Notebook: a nanobody against a DnaD domain protein

Target, a DnaD domain protein from Halalkalibacter (possibly one domain of it): MDLQQNQRKDSVTGLSEEEKVINYYETITLEKLLKERYEGSKLVKEDLEMIQELQSNFKLPDPVIKVLIDFVFITQDFQLPKFRIDQIASDWSRKKVSTVKQAMEFAKSELDYSRR
Starting binder, a nanobody, numbered like the target straight along the chain: QVQLQESGGGLVQAGGSLRVSCAASGRTFNVLATAWFRQAPGKEREFLAAMARDGETDYGDSVRGRFTISRDYAKNSVDLQLDGLRPEDTAVYYCAADIFWGSLRDPEEADYWGQGTQVTVSS

Predicted starting complex, target first:
């Protein structure tokens, strides 16, 4: 077995870029995440209600919810359309998505499929 | 959908400098891992520089010390400063981005690509 990896790890922490992203979602609060994404724009009441509904209607761990929110933000141009949120949340609940890594993998798969 | 748009290409004399910029539509760019690649005719895309989501930078061997990747928060862009340009640097320069993770040294891992901006270095 001889896999020459060009993946770079941070020499200070020893974490790969993937591991750093996983740690980010596991440690950031939802409040801080929203503040970072809405910088320069106002967080509207409807978006907050959507997020609260997401948290209450689906049995997804909090870090997974943060990945879901970011995925929708990135792919929907800073919008949180309820249909898209509910579609993904329902799918991930059915698949029992329970970790940040799983959520990131399923989001990437969803992105690849939707671009066909 | 995220759309990446490069700008700042052009014609420059050898030894000169140029700044190319990559902006994302919809202001989501600052949450993406980003990288710059280039492609000359008949060649594969070559990795130049990457910026991780946390701001850490990585450079390809051919450009280390000459090119500088940076993030401009006011413009919501990731820029590549091209110094000490040579005719061999003539290529289309592409911005790429990745939603969550991965080393963007491998172009197959990019989720989004710009259309490219031409840089031409005359002797």
């Amino acid at each position: 077995m001889d896999l020459q990896q060009n993946q770079r790890k941070d020499s200070v922490t020893g974490l790969s870029e993937e591991e750093k992203v996983i740690n980010y979602y596991e440690t950031i609060t939802l409040e801080k995440l929203l503040k970072e994404r809405y910088e320069g724009s106002k967080l509207v009441k409807e978006d907050l209600e959507m997020i609260q509904e997401l948290q209450s209607n689906f049995k997804l761990p909090d870090p997974v919810i943060k990945v879901l929110i970011d995925f929708v933000f990135i792919t929907q141009d800073f919008q949180l359309p309820k249909f898209r949120i509910d579609q993904i949340a329902s799918d991930w609940s059915r698949k029992k998505v329970s970790t940040v890594k799983q959520a990131m993998e399923f989001a990437k798969s969803e992105l690849d499929y939707s671009r066909r | 959908q995220v759309q990446l748009q490069e700008s700042g290409g052009g014609l420059v004399q050898a030894g000169g400098s140029l700044r190319v910029s990559c902006a994302a539509s919809g202001r989501t760019f600052n949450v993406l891992a980003t990288a710059w690649f280039r492609q000359a005719p008949g060649k594969e895309r070559e990795f130049l520089a990457a910026m991780a989501r946390d701001g850490e930078t990585d450079y390809g061997d051919s450009v280390r010390g000459r090119f500088t990747i940076s993030r401009d928060y006011a413009k919501n862009s990731v820029d590549l400063q091209l110094d000490g340009l040579r005719p061999e640097d003539t290529a289309v320069y592409y911005c790429a981005a990745d939603i969550f993770w991965g080393s963007l040294r491998d172009p197959e891992e990019a989720d989004y690509w710009g259309q490219g901006t031409q840089v031409t270095v005359s002797s």

The structures and the outcomes below all came from a computational model; they are plausible predictions, and nobody had tested them at the bench.

The site was a mostly helical face of the target. Its greasy center held V21, Y25, V67, F71, I74, M104, A107 and L111, with charged residues around it: E17 and K20 on one side, R37 and E39 on another, K108 near the third binding loop. In the starting model, the binder's F100 and I99 (both CDR3) covered much of the center, with V31 (CDR1) against R37 and I74, and Y112 (CDR3) against L111. Binder acids answered the target's bases: D54 and E56 (CDR2) paired with K20, while D98 and D111 (CDR3) paired with K108. Each step below made its edits on the parent sequence, meaning the best design up to that point.

Step 1 tried T28I/D111Q. Following T28I/D111Q, this binder was predicted to bind the target more weakly, so the parent sequence stayed. In CDR3, D111 had made a salt bridge with K108 and lain against the target's L111; Q111 kept only faint contact there. Glutamine is polar but uncharged, so it could not replace the ion pair, which may explain the drop. In CDR1, I28 kept F78 but lost I74. The binder's D54 also lost its salt bridge with K20.

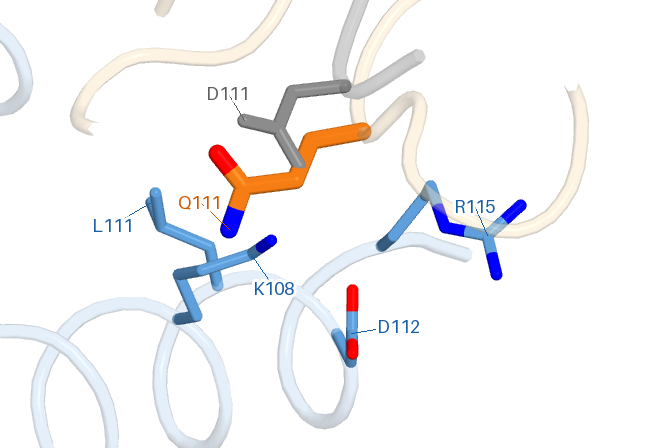
Close-up of D111Q, with the old side chain in gray, the new one in orange, and the target's K108, L111, D112 and R115 in blue. Throughout, dashed lines are the polar contacts of just the one model drawn; the description keeps to bonds found in a majority of the models.

Step 2 tried G26A/Y112N. According to the prediction, the G26A/Y112N variant bound the target worse than the parent sequence, which was kept. Y112, late in CDR3, had rested its ring on the target's L111. The model could not place N112 with confidence, nor A26 in CDR1, where G26 had only grazed D77 and F78. Asparagine is small and polar, a poor substitute for an aromatic ring beside leucine; that is a likely reason, though the edits were not separated.

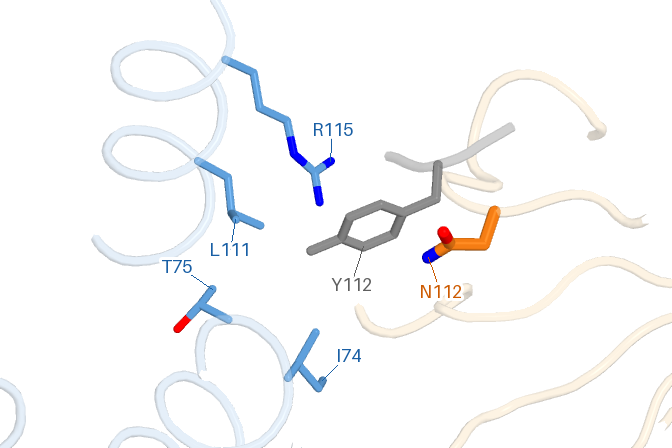
Close-up of Y112N, with the target's I74, T75, L111 and R115.

Step 3 tried E56G/G102Y. Computationally, the binder carrying E56G/G102Y bound comparably to the parent sequence, and neither edit was carried forward. In CDR2, E56 had formed salt bridges with R8 and K20 while sitting close to the like-charged D10 and E17; G56 held no lasting contact. In CDR3, Y102 lay against K20 and its backbone hydrogen-bonded to E17, as did the backbone of S103. The D54 salt bridge with K20 was lost. New CDR3 contacts may have offset the lost charge pairs.

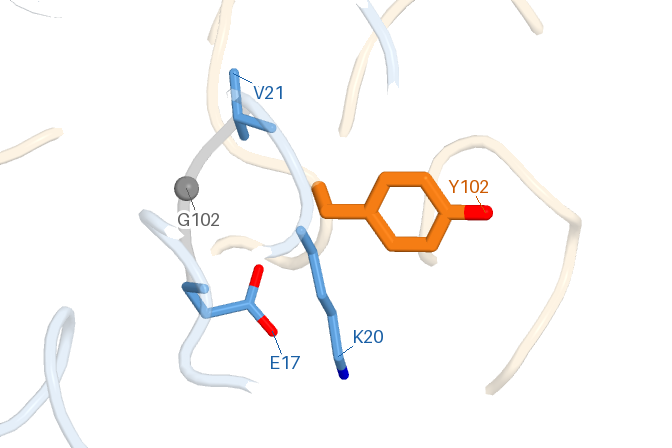
Close-up of G102Y, with the old binder laid onto the new pose and the target's E17, K20 and V21 drawn.

Step 4 tried T57S/S103A. Following T57S/S103A, this binder was predicted to bind the target as strongly as before, and the parent sequence did not change. T57, in CDR2, had used its backbone to hydrogen-bond to R8, a contact that S57 did not keep. In CDR3, S103 had only brushed Q7, and A103 only brushed E17. The side chain of R27 gained a hydrogen bond to the backbone of R37, while the binder's R105 came near the like-charged R8. Both edits were small changes in size at lightly used positions, which fits the flat result.

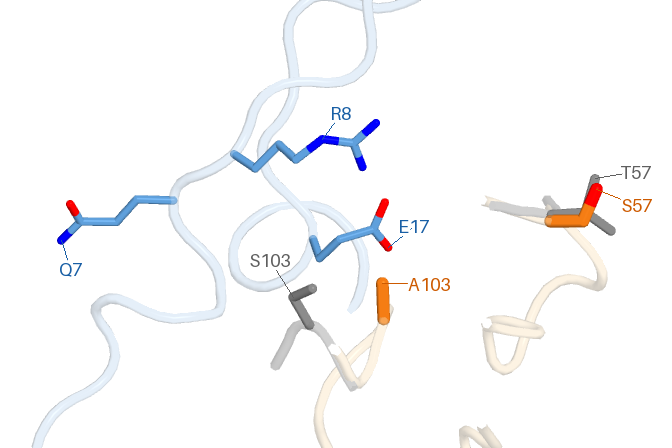
Close-up of S103A and T57S, with the target's Q7, R8 and E17.

Step 5 tried R27F/Y112K. According to the prediction, the R27F/Y112K variant bound the target worse than the parent sequence, which stayed in place. R27, in CDR1, had lightly touched E39 and F78; Y112 had covered the target's L111. Neither F27 nor K112 was placed confidently, so their new contacts cannot be read. Still, the first edit removed a positive charge near an acid, and the second put a charge where a ring had met leucine. Either could have hurt.

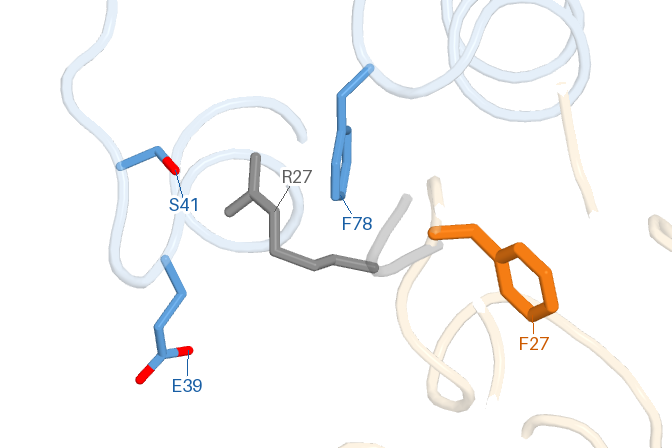
Close-up of R27F, with the variant laid onto the earlier design's pose and the target's E39, S41 and F78 drawn.

Step 6 tried G26A/Y112R. Computationally, the binder carrying G26A/Y112R bound unfavorably compared with the parent sequence, and both edits were dropped. The pose shifted, and neither A26 nor R112 held a steady contact. The aromatic cover over the target's L111 was gone, and the binder's D111 lost its own contact with that leucine. D54 also let go of K20. Arginine is long but charged, so it probably could not stand in for tyrosine on this greasy patch.

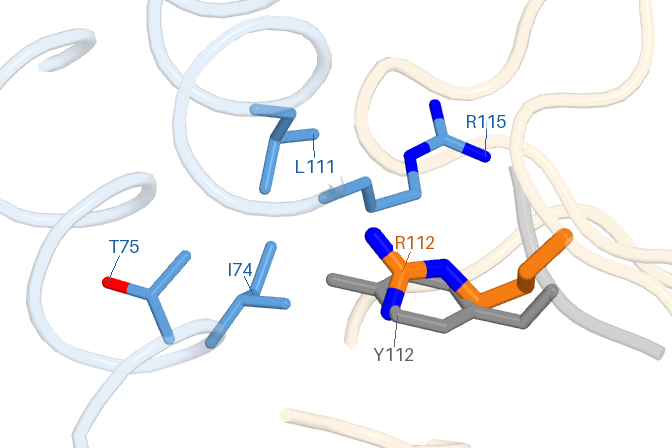
Close-up of Y112R, with the target's I74, T75, L111 and R115.

Step 7 tried R27L/W101H/S103T. Following R27L/W101H/S103T, this binder was predicted to bind the target more weakly, and the parent sequence was retained. W101, in CDR3, had lain across E18, E105 and K108, whereas H101 only skimmed V21 and K108. T103 now rested against E17, and L27 in CDR1 touched I74 lightly. The lost tryptophan contact may have cost more than T103 gained, but three edits came together and none can be blamed alone.

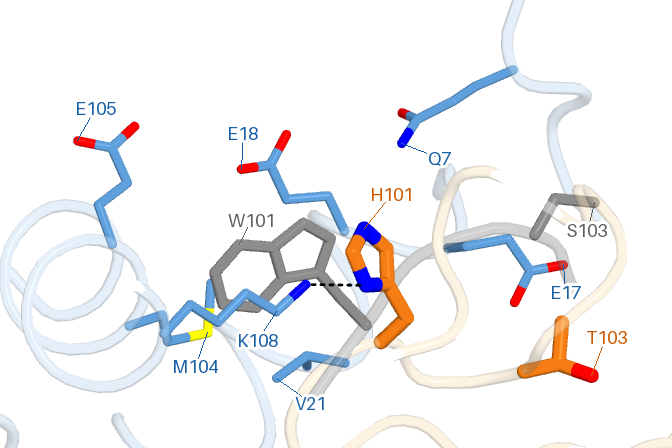
Close-up of W101H and S103T, with the target's Q7, E17, E18, V21, M104, E105 and K108.

Step 8 tried V31I/W101S. According to the prediction, the V31I/W101S variant bound the target better than the parent sequence, and it became the new parent sequence. In CDR1, V31 had met R37 and I74; I31 reached those two plus D70 and F78. Isoleucine's extra carbon probably suited this partly greasy spot. In CDR3, S101 gave up the tryptophan's contacts and only grazed V21, while S103 settled against E17. R53 came to lie on Y25, and the side chain of N30 hydrogen-bonded to the backbone of E36. The credit cannot be divided between the two edits.

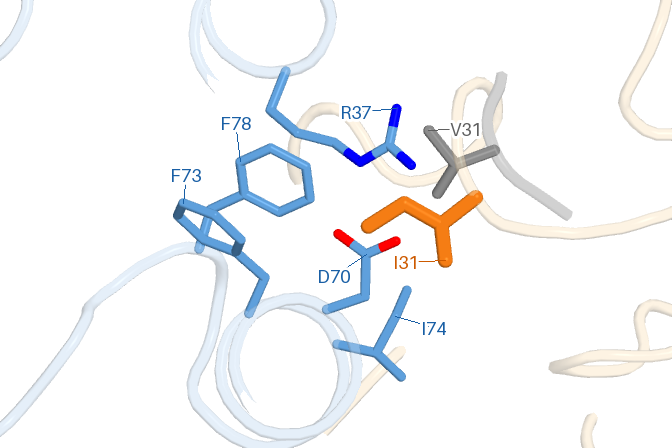
Close-up of V31I, with the target's R37, D70, F73, I74 and F78.

Step 9 tried A52T/R53W. Computationally, the binder carrying A52T/R53W bound comparably to the parent sequence, so these edits were not kept. In CDR2, R53 had lain on V21 and Y25, with a hydrogen bond to Y25 and a salt bridge with D70. W53 gave up both polar links and lay on V21 and Y24 instead. T52 settled against E17, where A52 had barely reached. Aromatic contact may have made up for the lost charge pair.

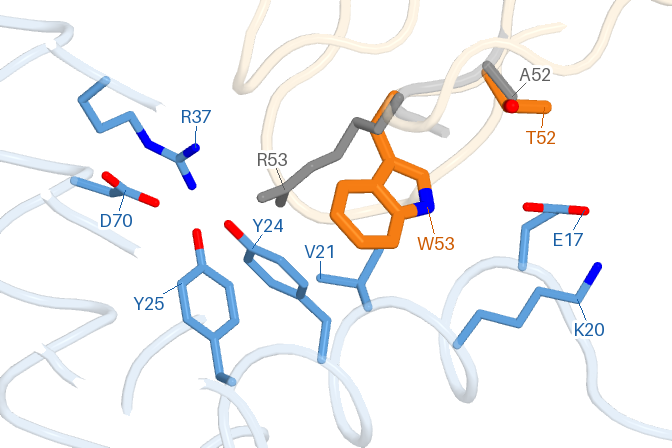
Close-up of R53W and A52T, with the target's E17, K20, V21, Y24, Y25, R37 and D70.

Step 10 tried N30G/A52T. Following N30G/A52T, this binder was predicted to bind the target more strongly, and both edits entered the parent sequence. The contacts do not explain it. In CDR1, the side chain of N30 had hydrogen-bonded to E39 and to the backbone of E36; G30 merely brushed R37. T52, in CDR2, touched E17 as lightly as A52 had. R53 also lost its salt bridge with D70, and D54 came close to the like-charged E17. The gain belongs to the pair, for reasons the model does not show.

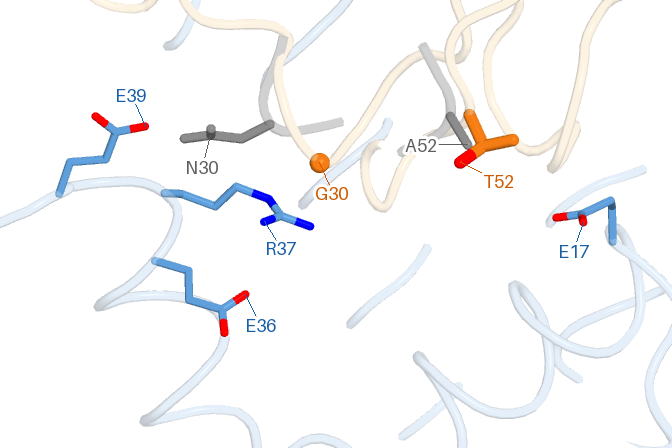
Close-up of N30G and A52T, with the target's E17, E36, R37 and E39.

Step 11 tried F100L/Y112W. According to the prediction, the F100L/Y112W variant bound the target worse than the parent sequence, which remained. F100, in CDR3, had filled a pocket between Y25, V67, M104 and A107; L100 kept only Y25 and M104. Leucine is greasy but smaller and not aromatic, so the pocket was probably underfilled. Y112 had met I74 and R115, whereas W112 met the target's L111. The step could not separate the two effects.

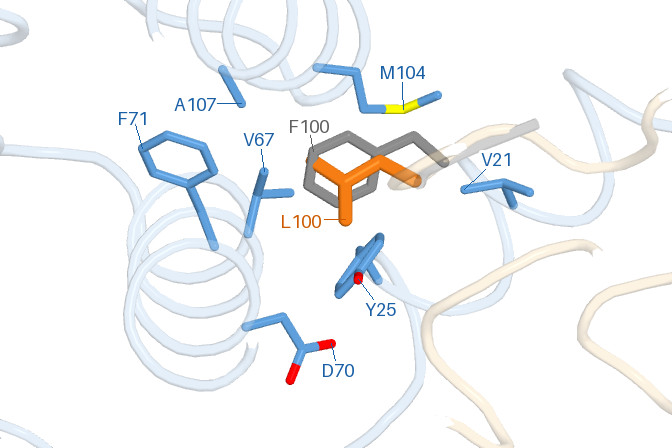
Close-up of F100L, with the target's V21, Y25, V67, D70, F71, M104 and A107.

Step 12 tried R53W/D98Y/F100A. Computationally, the binder carrying R53W/D98Y/F100A bound comparably to the parent sequence, and none of the three was carried forward. The pose was different. W53 from CDR2 hydrogen-bonded to Y25 and covered Y25, V67, F71, I74, M104 and A107, much of the pocket F100 had filled. A100 moved to R115, and Y98 had no steady contact in place of D98's salt bridge with K108. One large aromatic residue had apparently replaced another.

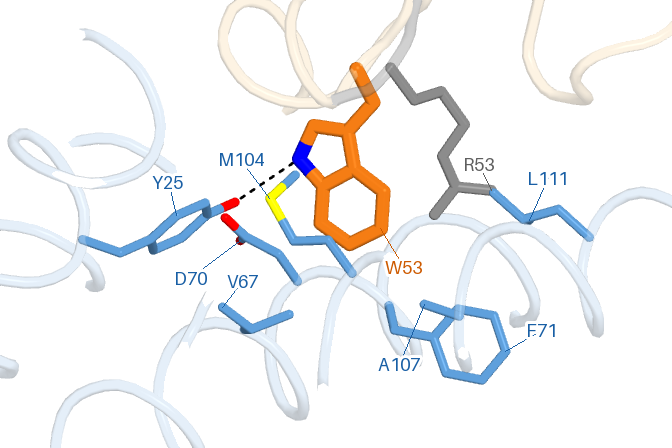
Close-up of R53W, with the old binder laid onto the new pose and the target's Y25, V67, D70, F71, M104, A107 and L111 drawn.

Step 13 tried G26R/D98K/D111P. Following G26R/D98K/D111P, this binder was predicted to bind the target far more weakly, and the parent sequence stood. The pose changed again. R26 gained plenty, lying on R37, E39, F73 and F78, with a backbone hydrogen bond to E39. In CDR3, however, K98 and P111 held nothing steadily, and both salt bridges with K108 were gone. Removing two acids facing a lysine, one of them for another lysine, is a likely cause.

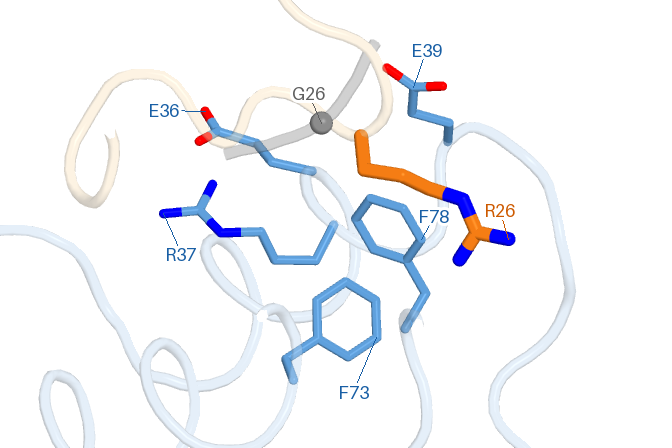
Close-up of G26R, with the old binder laid onto the new pose and the target's E36, R37, E39, F73 and F78 drawn.

Step 14 tried G26Y/I31Y. According to the prediction, the G26Y/I31Y variant bound the target worse than the parent sequence, and neither edit was kept. This happened despite new CDR1 contacts: Y26 lay on F78, and Y31 met R37, I74 and F78 while its side chain hydrogen-bonded to E39 and to the backbone of E36. Against that, the binder's L32 lost I74. The listed contacts do not account for the drop.

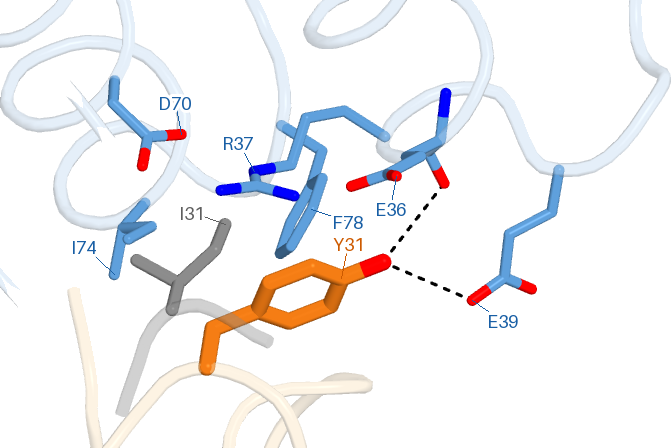
Close-up of I31Y, with the target's E36, R37, E39, D70, I74 and F78.

Step 15 tried D98A/S103T/Y112W. Computationally, the binder carrying D98A/S103T/Y112W bound favorably compared with the parent sequence, and all three edits were carried forward. In CDR3, W112 lay on I74 and the target's L111, a greasy pair that suits a broad aromatic ring. T103 hydrogen-bonded to E17 through both its side chain and its backbone. A98 gave up the salt bridge with K108, but D111 still held that lysine. R53 traded V21 and Y25 for Y24. The three edits share the credit.

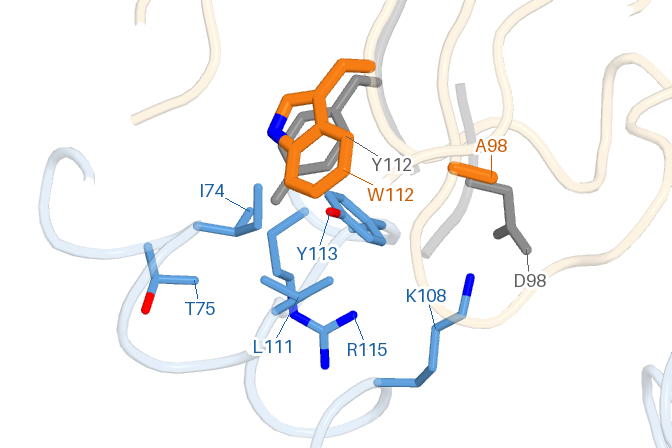
Close-up of Y112W and D98A, with the target's I74, T75, K108, L111, Y113 and R115.

Step 16 tried T103I/D111L. Following T103I/D111L, this binder was predicted to bind the target more weakly, and the parent sequence was unchanged. I103 still lay against E17 but lost both hydrogen bonds to it. The binder's L111 lost the salt bridge with K108 and only skimmed the target's L111 and R115. R27 gained a salt bridge with E39, evidently not enough. Both edits put a greasy side chain where a polar or charged one had met a charged partner, a probable reason for the loss.

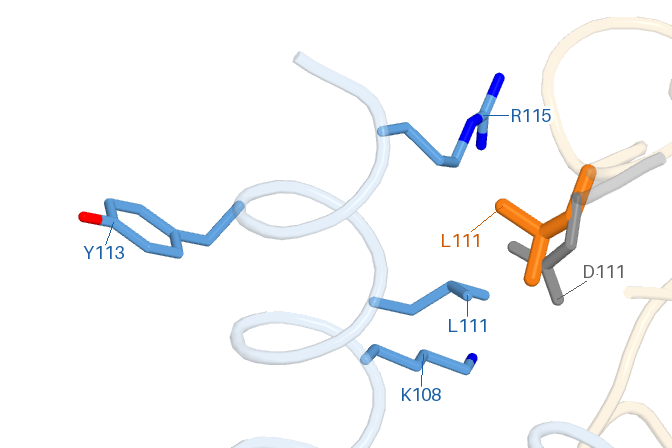
Close-up of D111L, with the target's K108, L111, Y113 and R115.

Step 17 tried F29T/E56A. According to the prediction, the F29T/E56A variant bound the target far worse than the parent sequence, which was kept. F29, in CDR1, had made no steady contact, and T29 only brushed E39. In CDR2, A56 lost the salt bridge that E56 had made with K20. The pose shifted, and T103 lost both hydrogen bonds to E17. The missing charge pair may have contributed, but the contacts do not show which edit moved the binder.

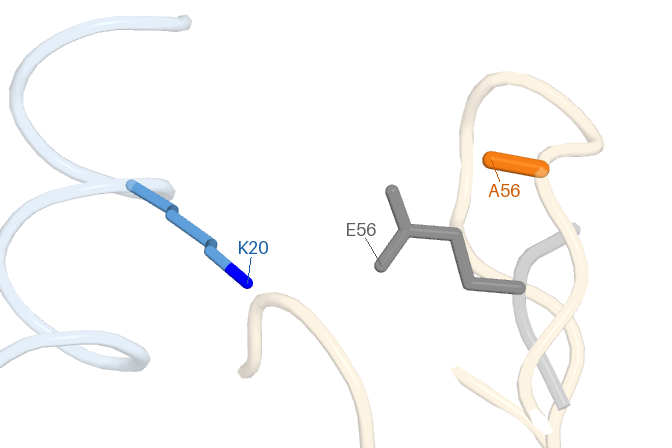
Close-up of E56A, with the target's K20.

The best design was therefore the one from step 15, carrying N30G/V31I/A52T/D98A/W101S/S103T/Y112W. It was predicted to bind far more strongly than the starting binder, through an interface modeled with confidence.

Final binder: QVQLQESGGGLVQAGGSLRVSCAASGRTFGILATAWFRQAPGKEREFLAAMTRDGETDYGDSVRGRFTISRDYAKNSVDLQLDGLRPEDTAVYYCAAAIFSGTLRDPEEADWWGQGTQVTVSS

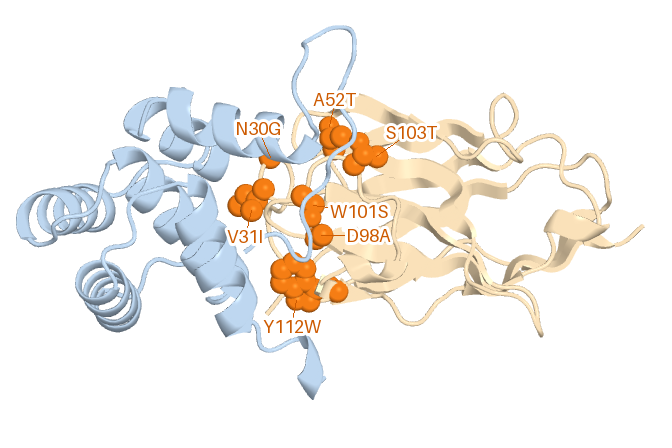
The whole final complex, with the target in pale blue, the binder in pale orange, and the side chains that differ from the start as orange spheres.

Taken together, the predictions favor a binder that fills the greasy center with large side chains and meets the charged rim with matching polar ones. Position 100 should carry a big aromatic residue in the pocket of Y25, V67, M104 and A107; leucine came with a loss, and alanine broke even only when W53 took over much of that space. Position 112 wants an aromatic ring over I74 and L111. Tryptophan was part of a gain, though also of the loss with F100L, while asparagine, lysine and arginine appeared only in weaker variants. Position 31 favors isoleucine against R37 and I74; tyrosine made more contacts yet came with a loss.

On the rim, position 111 should stay aspartate for K108, since glutamine, proline and leucine all accompanied losses. Position 98 need not be acidic while D111 remains. Threonine at 103 suits E17 through hydrogen bonds that isoleucine cannot make with its side chain. Glutamate at 56 is worth keeping for K20, but with less certainty: glycine there broke even in an earlier background, and alanine fell far behind alongside F29T. Position 53 accepted either arginine or tryptophan, and position 101 did not need its tryptophan. It seems prudent to leave G26 and R27 alone, as every variant that changed them was predicted to be weaker, though always with other edits present. Most edits came in groups, so these lessons are best treated as leads to test one at a time.